# Nanobody substitutions against a ubiquitin-like domain-containing protein

The target is a ubiquitin-like domain-containing protein from Eubacteriales.

Target sequence: MILVEVQVPVLNRRYDFELDEESLVADLTELVAELIREKEELTGKTEKHCFYVLEQERILREDETLEQQGVRNGNILYLI

Starting nanobody, numbered sequentially: EVQLVESGGGLVQAGGSLRLSCVASGIDKSSDYMAWYRQPPGNERDWVATIKGRVRMYADSVKGRFTVSRDNAKNTLYLQMNSLEPEDTATYYCWDGDRKIWGQGTLVTVSS

Modelled complex:
Amino acid sequence: MILVEVQVPVLNRRYDFELDEESLVADLTELVAELIREKEELTGKTEKHCFYVLEQERILREDETLEQQGVRNGNILYLI
Amino acid sequence: EVQLVESGGGLVQAGGSLRLSCVASGIDKSSDYMAWYRQPPGNERDWVATIKGRVRMYADSVKGRFTVSRDNAKNTLYLQMNSLEPEDTATYYCWDGDRKIWGQGTLVTVSS
């Protein structure tokens, strides 16, 4: 588990998450987006999202894990 | 019938630690979506932390001090509370998000 900050620019909100760095990014993106939508009581279907890692200045590949892509504690992920 | 029973609350001095437990009984499989809420005296129930699958999510007020975890073999949800402050004083409730049921609550009092 690593502790990261997830920022959602379209909502102008940030959240603190512990994520399993051994899970695929595709699975984490889907679950994080679902939890945020439930918390903010948003309607409609969950759209596909990506994680942009501020410290690496890139979008994470969905078919690899956070660990494989060097995401660390304290990193800031933009959910876009 | 499914029941959630919280325990581990009590009186603690500021800066101290407590670990809350929430034991689920009457279930044949563990829920994937569980949360902790708290209700300070005279206030509304506030969200504290959520665990769903391999993801844990925290309120800003408890960031870095509280950790949610679970042991599915024991059907138990935990909340580890460190660096407690008087503003953490509340009745803490366990919530099963899959079944939409609440526990009875356990009182935590943090003295200054």
């Amino acid at each position: 588990m690593i502790l990261v900050e997830v920022q959602v620019p379209v909502l102008n909100r940030r959240y603190d998450f512990e994520l399993d760095e051994e899970s695929l990014v595709a699975d984490l993106t889907e679950l994080v987006a679902e939890l945020i939508r439930e918390k903010e009581e948003l309607t409609g279907k969950t759209e596909k999202h990506c994680f942009y890692v501020l410290e690496q200045e890139r979008i994470l590949r969905e078919d690899e894990t956070l660990e494989q892509q060097g995401v660390r504690n304290g990193n800031i992920l933009y959910l876009i | 019938e499914v029941q959630l029973v919280e325990s581990g609350g009590g009186l603690v001095q500021a800066g101290g630690s407590l670990r809350l437990s929430c034991v689920a009984s009457g279930i044949d499989k563990s829920s994937d979506y569980m949360a902790w809420y708290r209700q300070p005296p005279g206030n509304e129930r506030d969200w504290v932390a959520t665990i769903k699958g391999r993801v844990r999510m925290y309120a800003d007020s408890v960031k870095g001090r509280f950790t949610v975890s679970r042991d599915n073999a024991k059907n138990t949800l935990y909340l580890q509370m460190n660096s407690l402050e008087p503003e953490d004083t509340a009745t803490y409730y366990c919530w099963d998000g899959d079944r939409k049921i609440w526990g009875q609550g356990t009182l935590v009092t943090v003295s200054s």

All structures here are predicted, and every outcome is computed from their interfaces rather than measured.

## Lysine 52 to leucine, tyrosine 58 to isoleucine

Q: In the binder's CDR2 loop, Lys52 touches target Leu31 and Leu35 and forms salt bridges with Glu34 and Glu38. Tyr58 hydrogen-bonds to target Glu18 and, through its backbone, Asp16. What do these substitutions do?

A: Predicted affinity holds level, and the parent sequence stays. Leu52 rests against the target's helix and Ile58 keeps the backbone bond. Neither the salt bridges nor the tyrosine's hydroxyl appears essential.

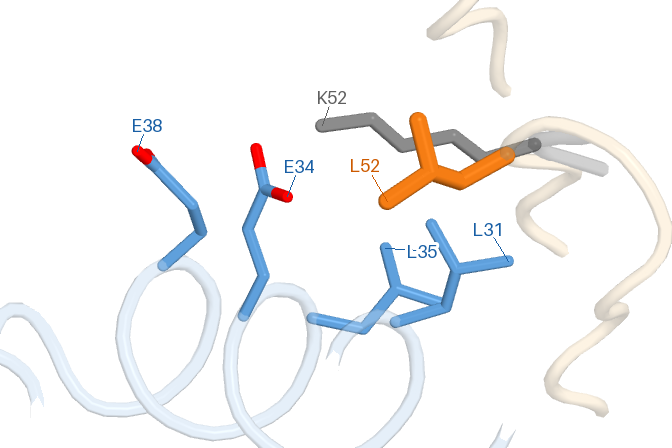
Lysine 52 to leucine beside target Leu31, Glu34, Leu35 and Glu38, with old side chain gray, new orange and target blue. Only one of the repeated predictions is pictured each time, with dashes for its possible hydrogen bonds; the text goes by what most predictions agree on, which may be fewer bonds.

## Arginine 56 to tyrosine

Q: Binder Arg56 lies against target Met1 and holds Glu18 by a salt bridge and a backbone hydrogen bond. How does tyrosine fare?

A: Predicted affinity falls, so arginine stays. No reliable binding pose emerges; a rigid ring may fit poorly beside this strand.

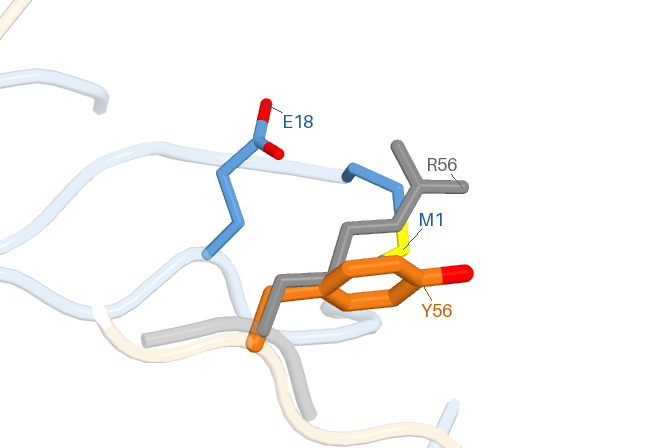
Arginine 56 to tyrosine, with target Met1 and Glu18.

## Tyrosine 58 to leucine

Q: Binder Tyr58 both leans on and hydrogen-bonds to target Glu18. What happens with leucine?

A: The variant ties in predicted affinity and is set aside. Leu58 still covers Glu18 and pairs with Asp16's backbone, which probably suffices.

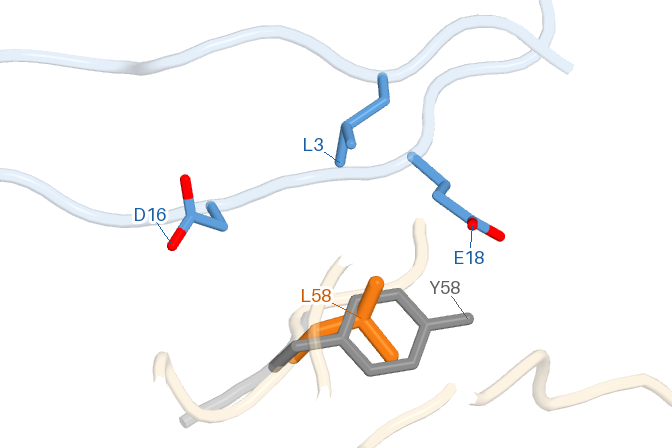
Tyrosine 58 to leucine, with target Asp16 and Glu18.

## Glycine 53 to glutamate, arginine 54 to lysine

Q: Binder Gly53 has no steady contact, while Arg54 holds target Asp20 by a salt bridge and a backbone bond. What follows?

A: Predicted affinity rises, making this the parent sequence. Glu53 reaches target Leu31, and Lys54 keeps the backbone bond without the salt bridge. The added packing may help, but neither substitution is tested alone.

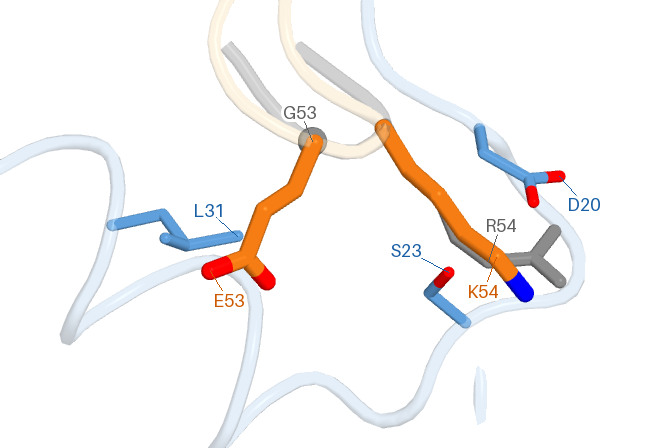
Glycine 53 to glutamate and arginine 54 to lysine, with target Asp20 and Leu31.

## Glutamate 53 to leucine, valine 55 to leucine

Q: Binder Glu53 touches target Leu31, and Val55 nestles among Phe17, Leu19, Leu31 and Leu35. How do two leucines compare?

A: They lower predicted affinity and are dropped. Leu53 only grazes Leu31, while Leu55 gains Val32 but loses Phe17 and Leu19. Valine may fit better between strand and helix.

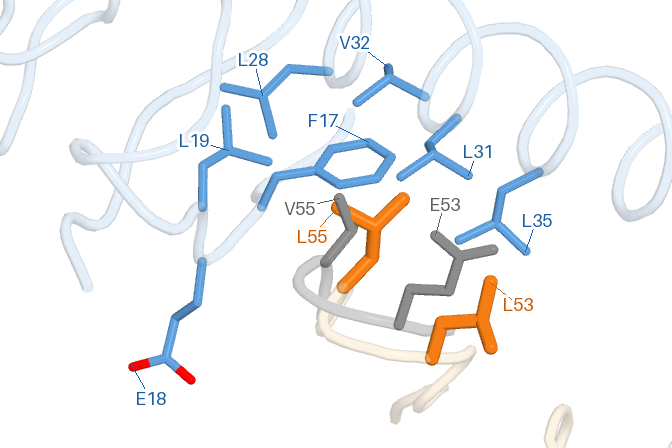
Glutamate 53 and valine 55 to leucine, with target Phe17, Leu19, Leu31, Val32 and Leu35.

## Tyrosine 33 to phenylalanine, threonine 50 to serine, arginine 56 to tyrosine, tyrosine 58 to aspartate

Q: In the binder, CDR1's Tyr33 touches target Leu35 and hydrogen-bonds to Glu38, Thr50 brushes Leu35, and Arg56 and Tyr58 grip the Asp16–Glu18 strand. What is the combined effect?

A: Predicted affinity falls sharply; the parent sequence stands. Phe33 loses the hydrogen bond, Tyr56 the salt bridge, and Asp58 the backbone pairing. Repulsion between Asp58 and the acidic strand is one plausible cause.

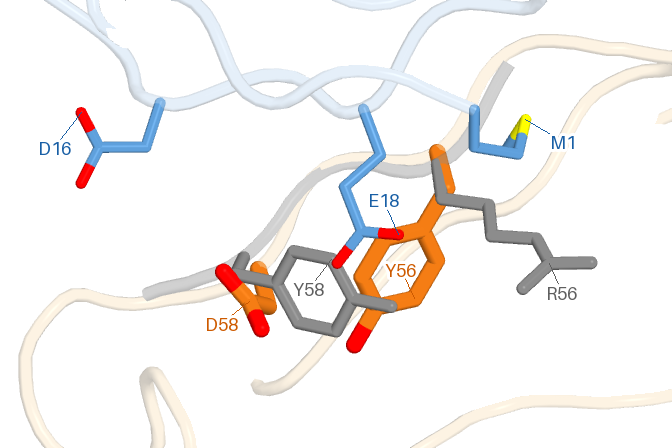
Arginine 56 to tyrosine and tyrosine 58 to aspartate, with target Met1, Asp16 and Glu18.

## Arginine 56 to alanine

Q: Binder Arg56 still touches target Met1 and forms its salt bridge with Glu18. What does alanine do?

A: A large rise in predicted affinity makes this the parent sequence. Ala56 keeps only the backbone bond to Glu18, so contacts alone do not explain the gain. A small side chain may let the backbones pair more comfortably.

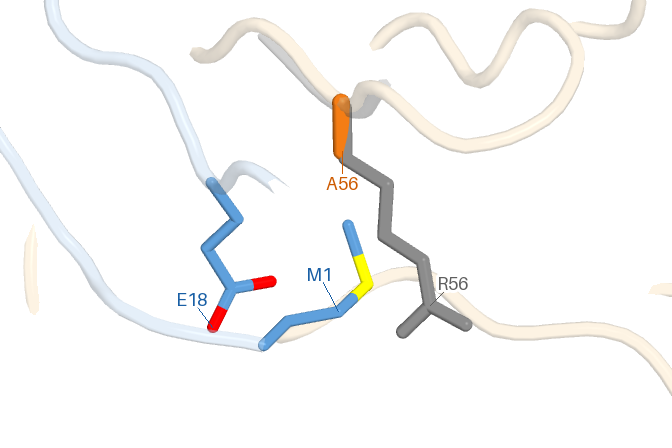
Arginine 56 to alanine, with target Met1 and Glu18.

## Aspartate 28 to threonine, tyrosine 33 to isoleucine

Q: Binder Asp28 has no steady contact, and Tyr33 hydrogen-bonds to target Glu38. Does this pair matter?

A: Predicted affinity barely moves, and the parent sequence stays. Thr28 makes no lasting contact, while Ile33 sits against Leu35 and Glu38, perhaps offsetting the lost bond.

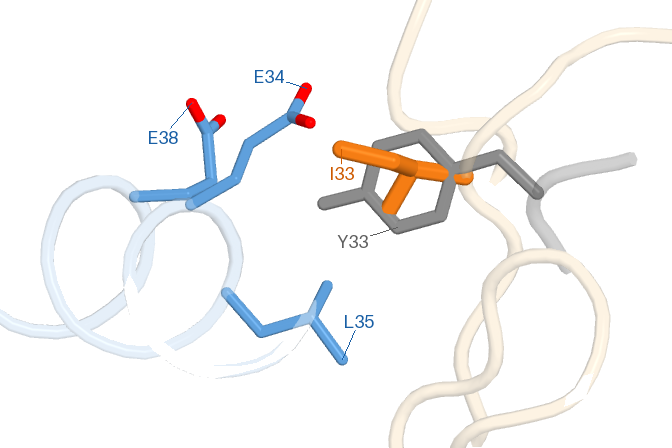
Tyrosine 33 to isoleucine, with target Glu34, Leu35 and Glu38.

## Tyrosine 33 to glutamine, lysine 52 to aspartate, alanine 56 to asparagine, tyrosine 58 to asparagine

Q: Binder Tyr33 and Lys52 engage the target's helix, while Ala56 and Tyr58 pair with its strand. How does this polar set fare?

A: Predicted affinity falls steeply, and the variant is discarded without a dependable pose. Asp52 could repel target Glu34 and Glu38, though any of the four may contribute.

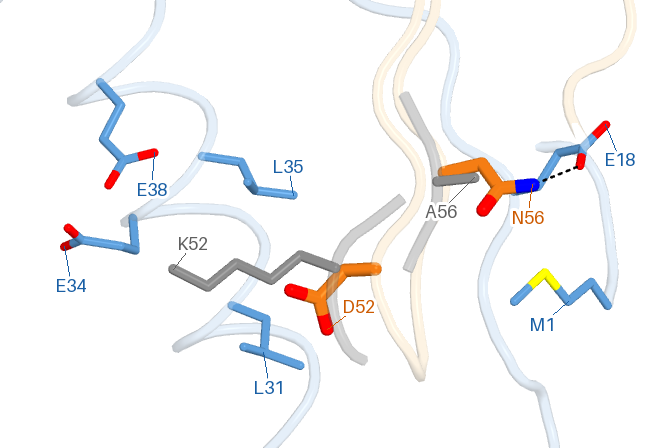
Lysine 52 to aspartate and alanine 56 to asparagine, with target Glu18, Glu34 and Glu38.

## Aspartate 28 to threonine, lysine 29 to leucine, tyrosine 33 to isoleucine, glycine 97 to serine

Q: Of these binder residues, only Tyr33 steadily contacts the target, at Glu38. What results?

A: Predicted affinity rises, and all four enter the parent sequence. Ile33 covers target Glu34, Leu35 and Glu38, and Ser97 in CDR3 hydrogen-bonds to Glu38. Since Thr28 with Ile33 was neutral and Leu29 makes no steady contact, Ser97 is a plausible but unisolated contributor.

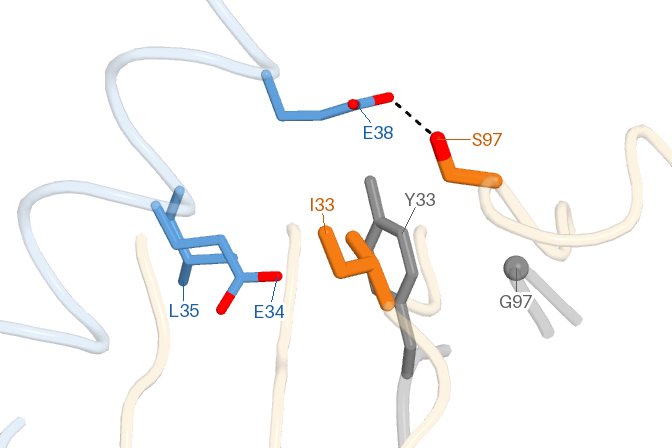
Tyrosine 33 to isoleucine and glycine 97 to serine, with target Glu34, Leu35 and Glu38.

## Valine 55 to methionine, alanine 56 to arginine, methionine 57 to serine, tyrosine 58 to histidine

Q: This binder stretch follows the target's strand, with Val55 in the hydrophobic groove and Met57 against Tyr15, Phe17, Leu35 and Lys39. What does rewriting it do?

A: The variant is rejected, with far lower predicted affinity and no trustworthy pose. Ser57 probably sacrifices packing, and Arg56 reverses an earlier gain.

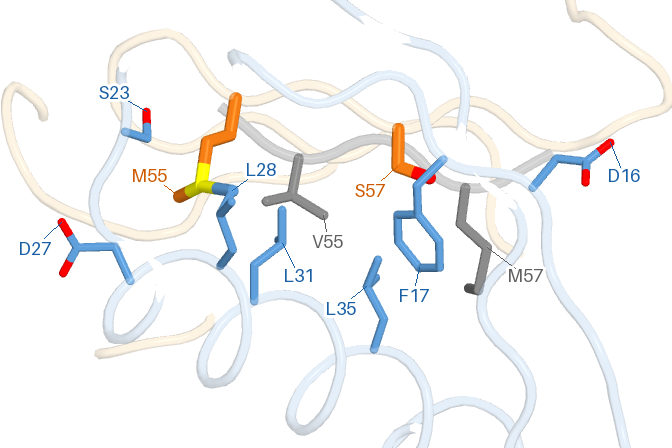
Valine 55 to methionine and methionine 57 to serine, with target Phe17, Leu31 and Leu35.

## Tyrosine 58 to phenylalanine, lysine 100 to arginine

Q: Binder Tyr58 hydrogen-bonds to target Glu18, which it also covers, and CDR3's Lys100 skims Glu38. What changes?

A: Predicted affinity is essentially unchanged, as is the parent sequence. Arg100 finds no steady partner. Phe58 retains the packing and the Asp16 backbone bond, again suggesting that the hydroxyl is dispensable.

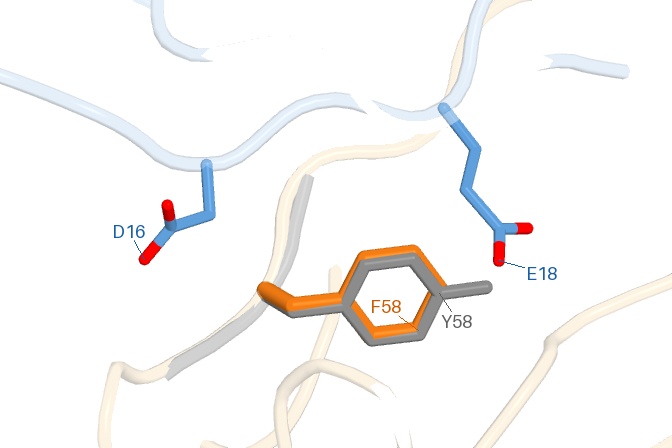
Tyrosine 58 to phenylalanine, with target Asp16 and Glu18.

## Methionine 57 to leucine

Q: Binder Met57 spans target Tyr15, Phe17, Leu35 and Lys39. How does leucine compare?

A: The two are about even in predicted affinity, so methionine stays. Leu57 loses only Leu35, and its similar hydrophobic bulk apparently serves.

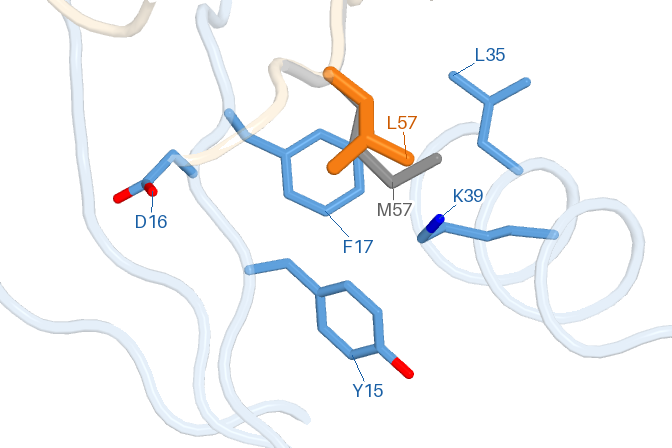
Methionine 57 to leucine, with target Tyr15, Phe17, Leu35 and Lys39.

## Glutamate 53 to arginine, lysine 54 to glutamate, valine 55 to phenylalanine, tyrosine 58 to leucine

Q: Binder Glu53 touches target Leu31, Lys54 pairs with Asp20, Val55 occupies the groove and Tyr58 pairs with Asp16. What happens?

A: Predicted affinity falls a long way, and the parent sequence remains. The pose is uncertain, but Phe55 may crowd the groove and Glu54 may repel Asp20. Leu58 alone was tolerated earlier.

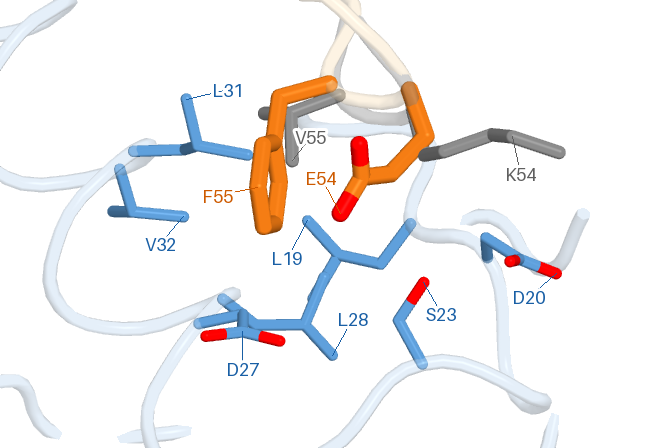
Lysine 54 to glutamate and valine 55 to phenylalanine, overlaid on the parent's pose, with target Leu19, Asp20 and Leu31.

## Isoleucine 33 to phenylalanine, tyrosine 58 to glutamate

Q: Binder Ile33 covers target Glu34, Leu35 and Glu38, and Tyr58 lies against Glu18. What is the effect?

A: A steep fall in predicted affinity rules the variant out. Phe33 keeps the same partners, whereas Glu58 places a negative charge beside Glu18. Repulsion is the likelier cause, although Phe33 also accompanied Asp58 earlier and cannot be cleared.

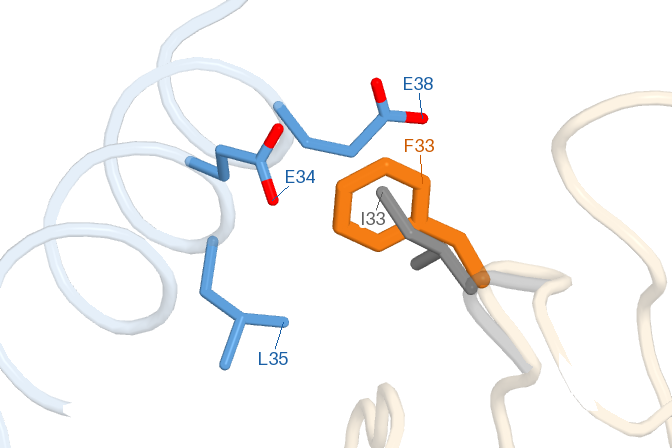
Isoleucine 33 to phenylalanine, with target Glu34, Leu35 and Glu38.

## Glutamate 53 to asparagine, valine 55 to leucine, tyrosine 58 to serine, lysine 100 to leucine

Q: Binder Glu53 and Val55 both touch target Leu31, Tyr58 covers Glu18, and Lys100 skims Glu38. How does this variant fare?

A: Predicted affinity falls heavily, leaving the parent sequence in place. With no reliable pose, a poorly fitting Leu55 and lost packing at Ser58 are only possible explanations.

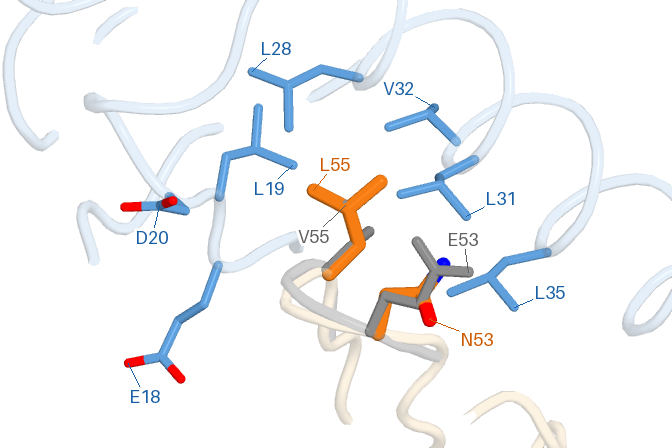
Glutamate 53 to asparagine and valine 55 to leucine, overlaid on the parent's pose, with target Leu19, Leu31 and Leu35.

## What this target wants from a binder

The best design carries Thr28, Leu29, Ile33, Glu53, Lys54, Ala56 and Ser97, and its predicted affinity is far above the start's.

Final sequence: EVQLVESGGGLVQAGGSLRLSCVASGITLSSDIMAWYRQPPGNERDWVATIKEKVAMYADSVKGRFTVSRDNAKNTLYLQMNSLEPEDTATYYCWDSDRKIWGQGTLVTVSS

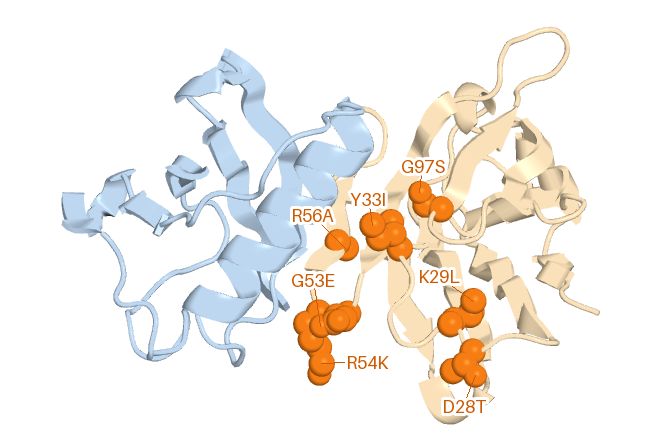
The final complex, target pale blue and binder pale orange, with substituted side chains as orange spheres.

The predictions favor a CDR2 whose backbone at positions 54, 56 and 58 pairs with target Asp20, Glu18 and Asp16. Position 56 does best with small alanine, and position 58 accepts tyrosine or another sizeable hydrophobic residue. Val55 and a methionine or leucine at 57 fill the hydrophobic surface between the target's strand and helix. Along that helix, the favored design packs binder Ile33, Lys52 and Glu53 and hydrogen-bonds Ser97 to target Glu38.

The predictions disfavor tyrosine or arginine at binder position 56. From combined substitutions only, they also caution against enlarging Val55 or placing acidic residues at 52, 54 or 58, which face the target's own negative charges.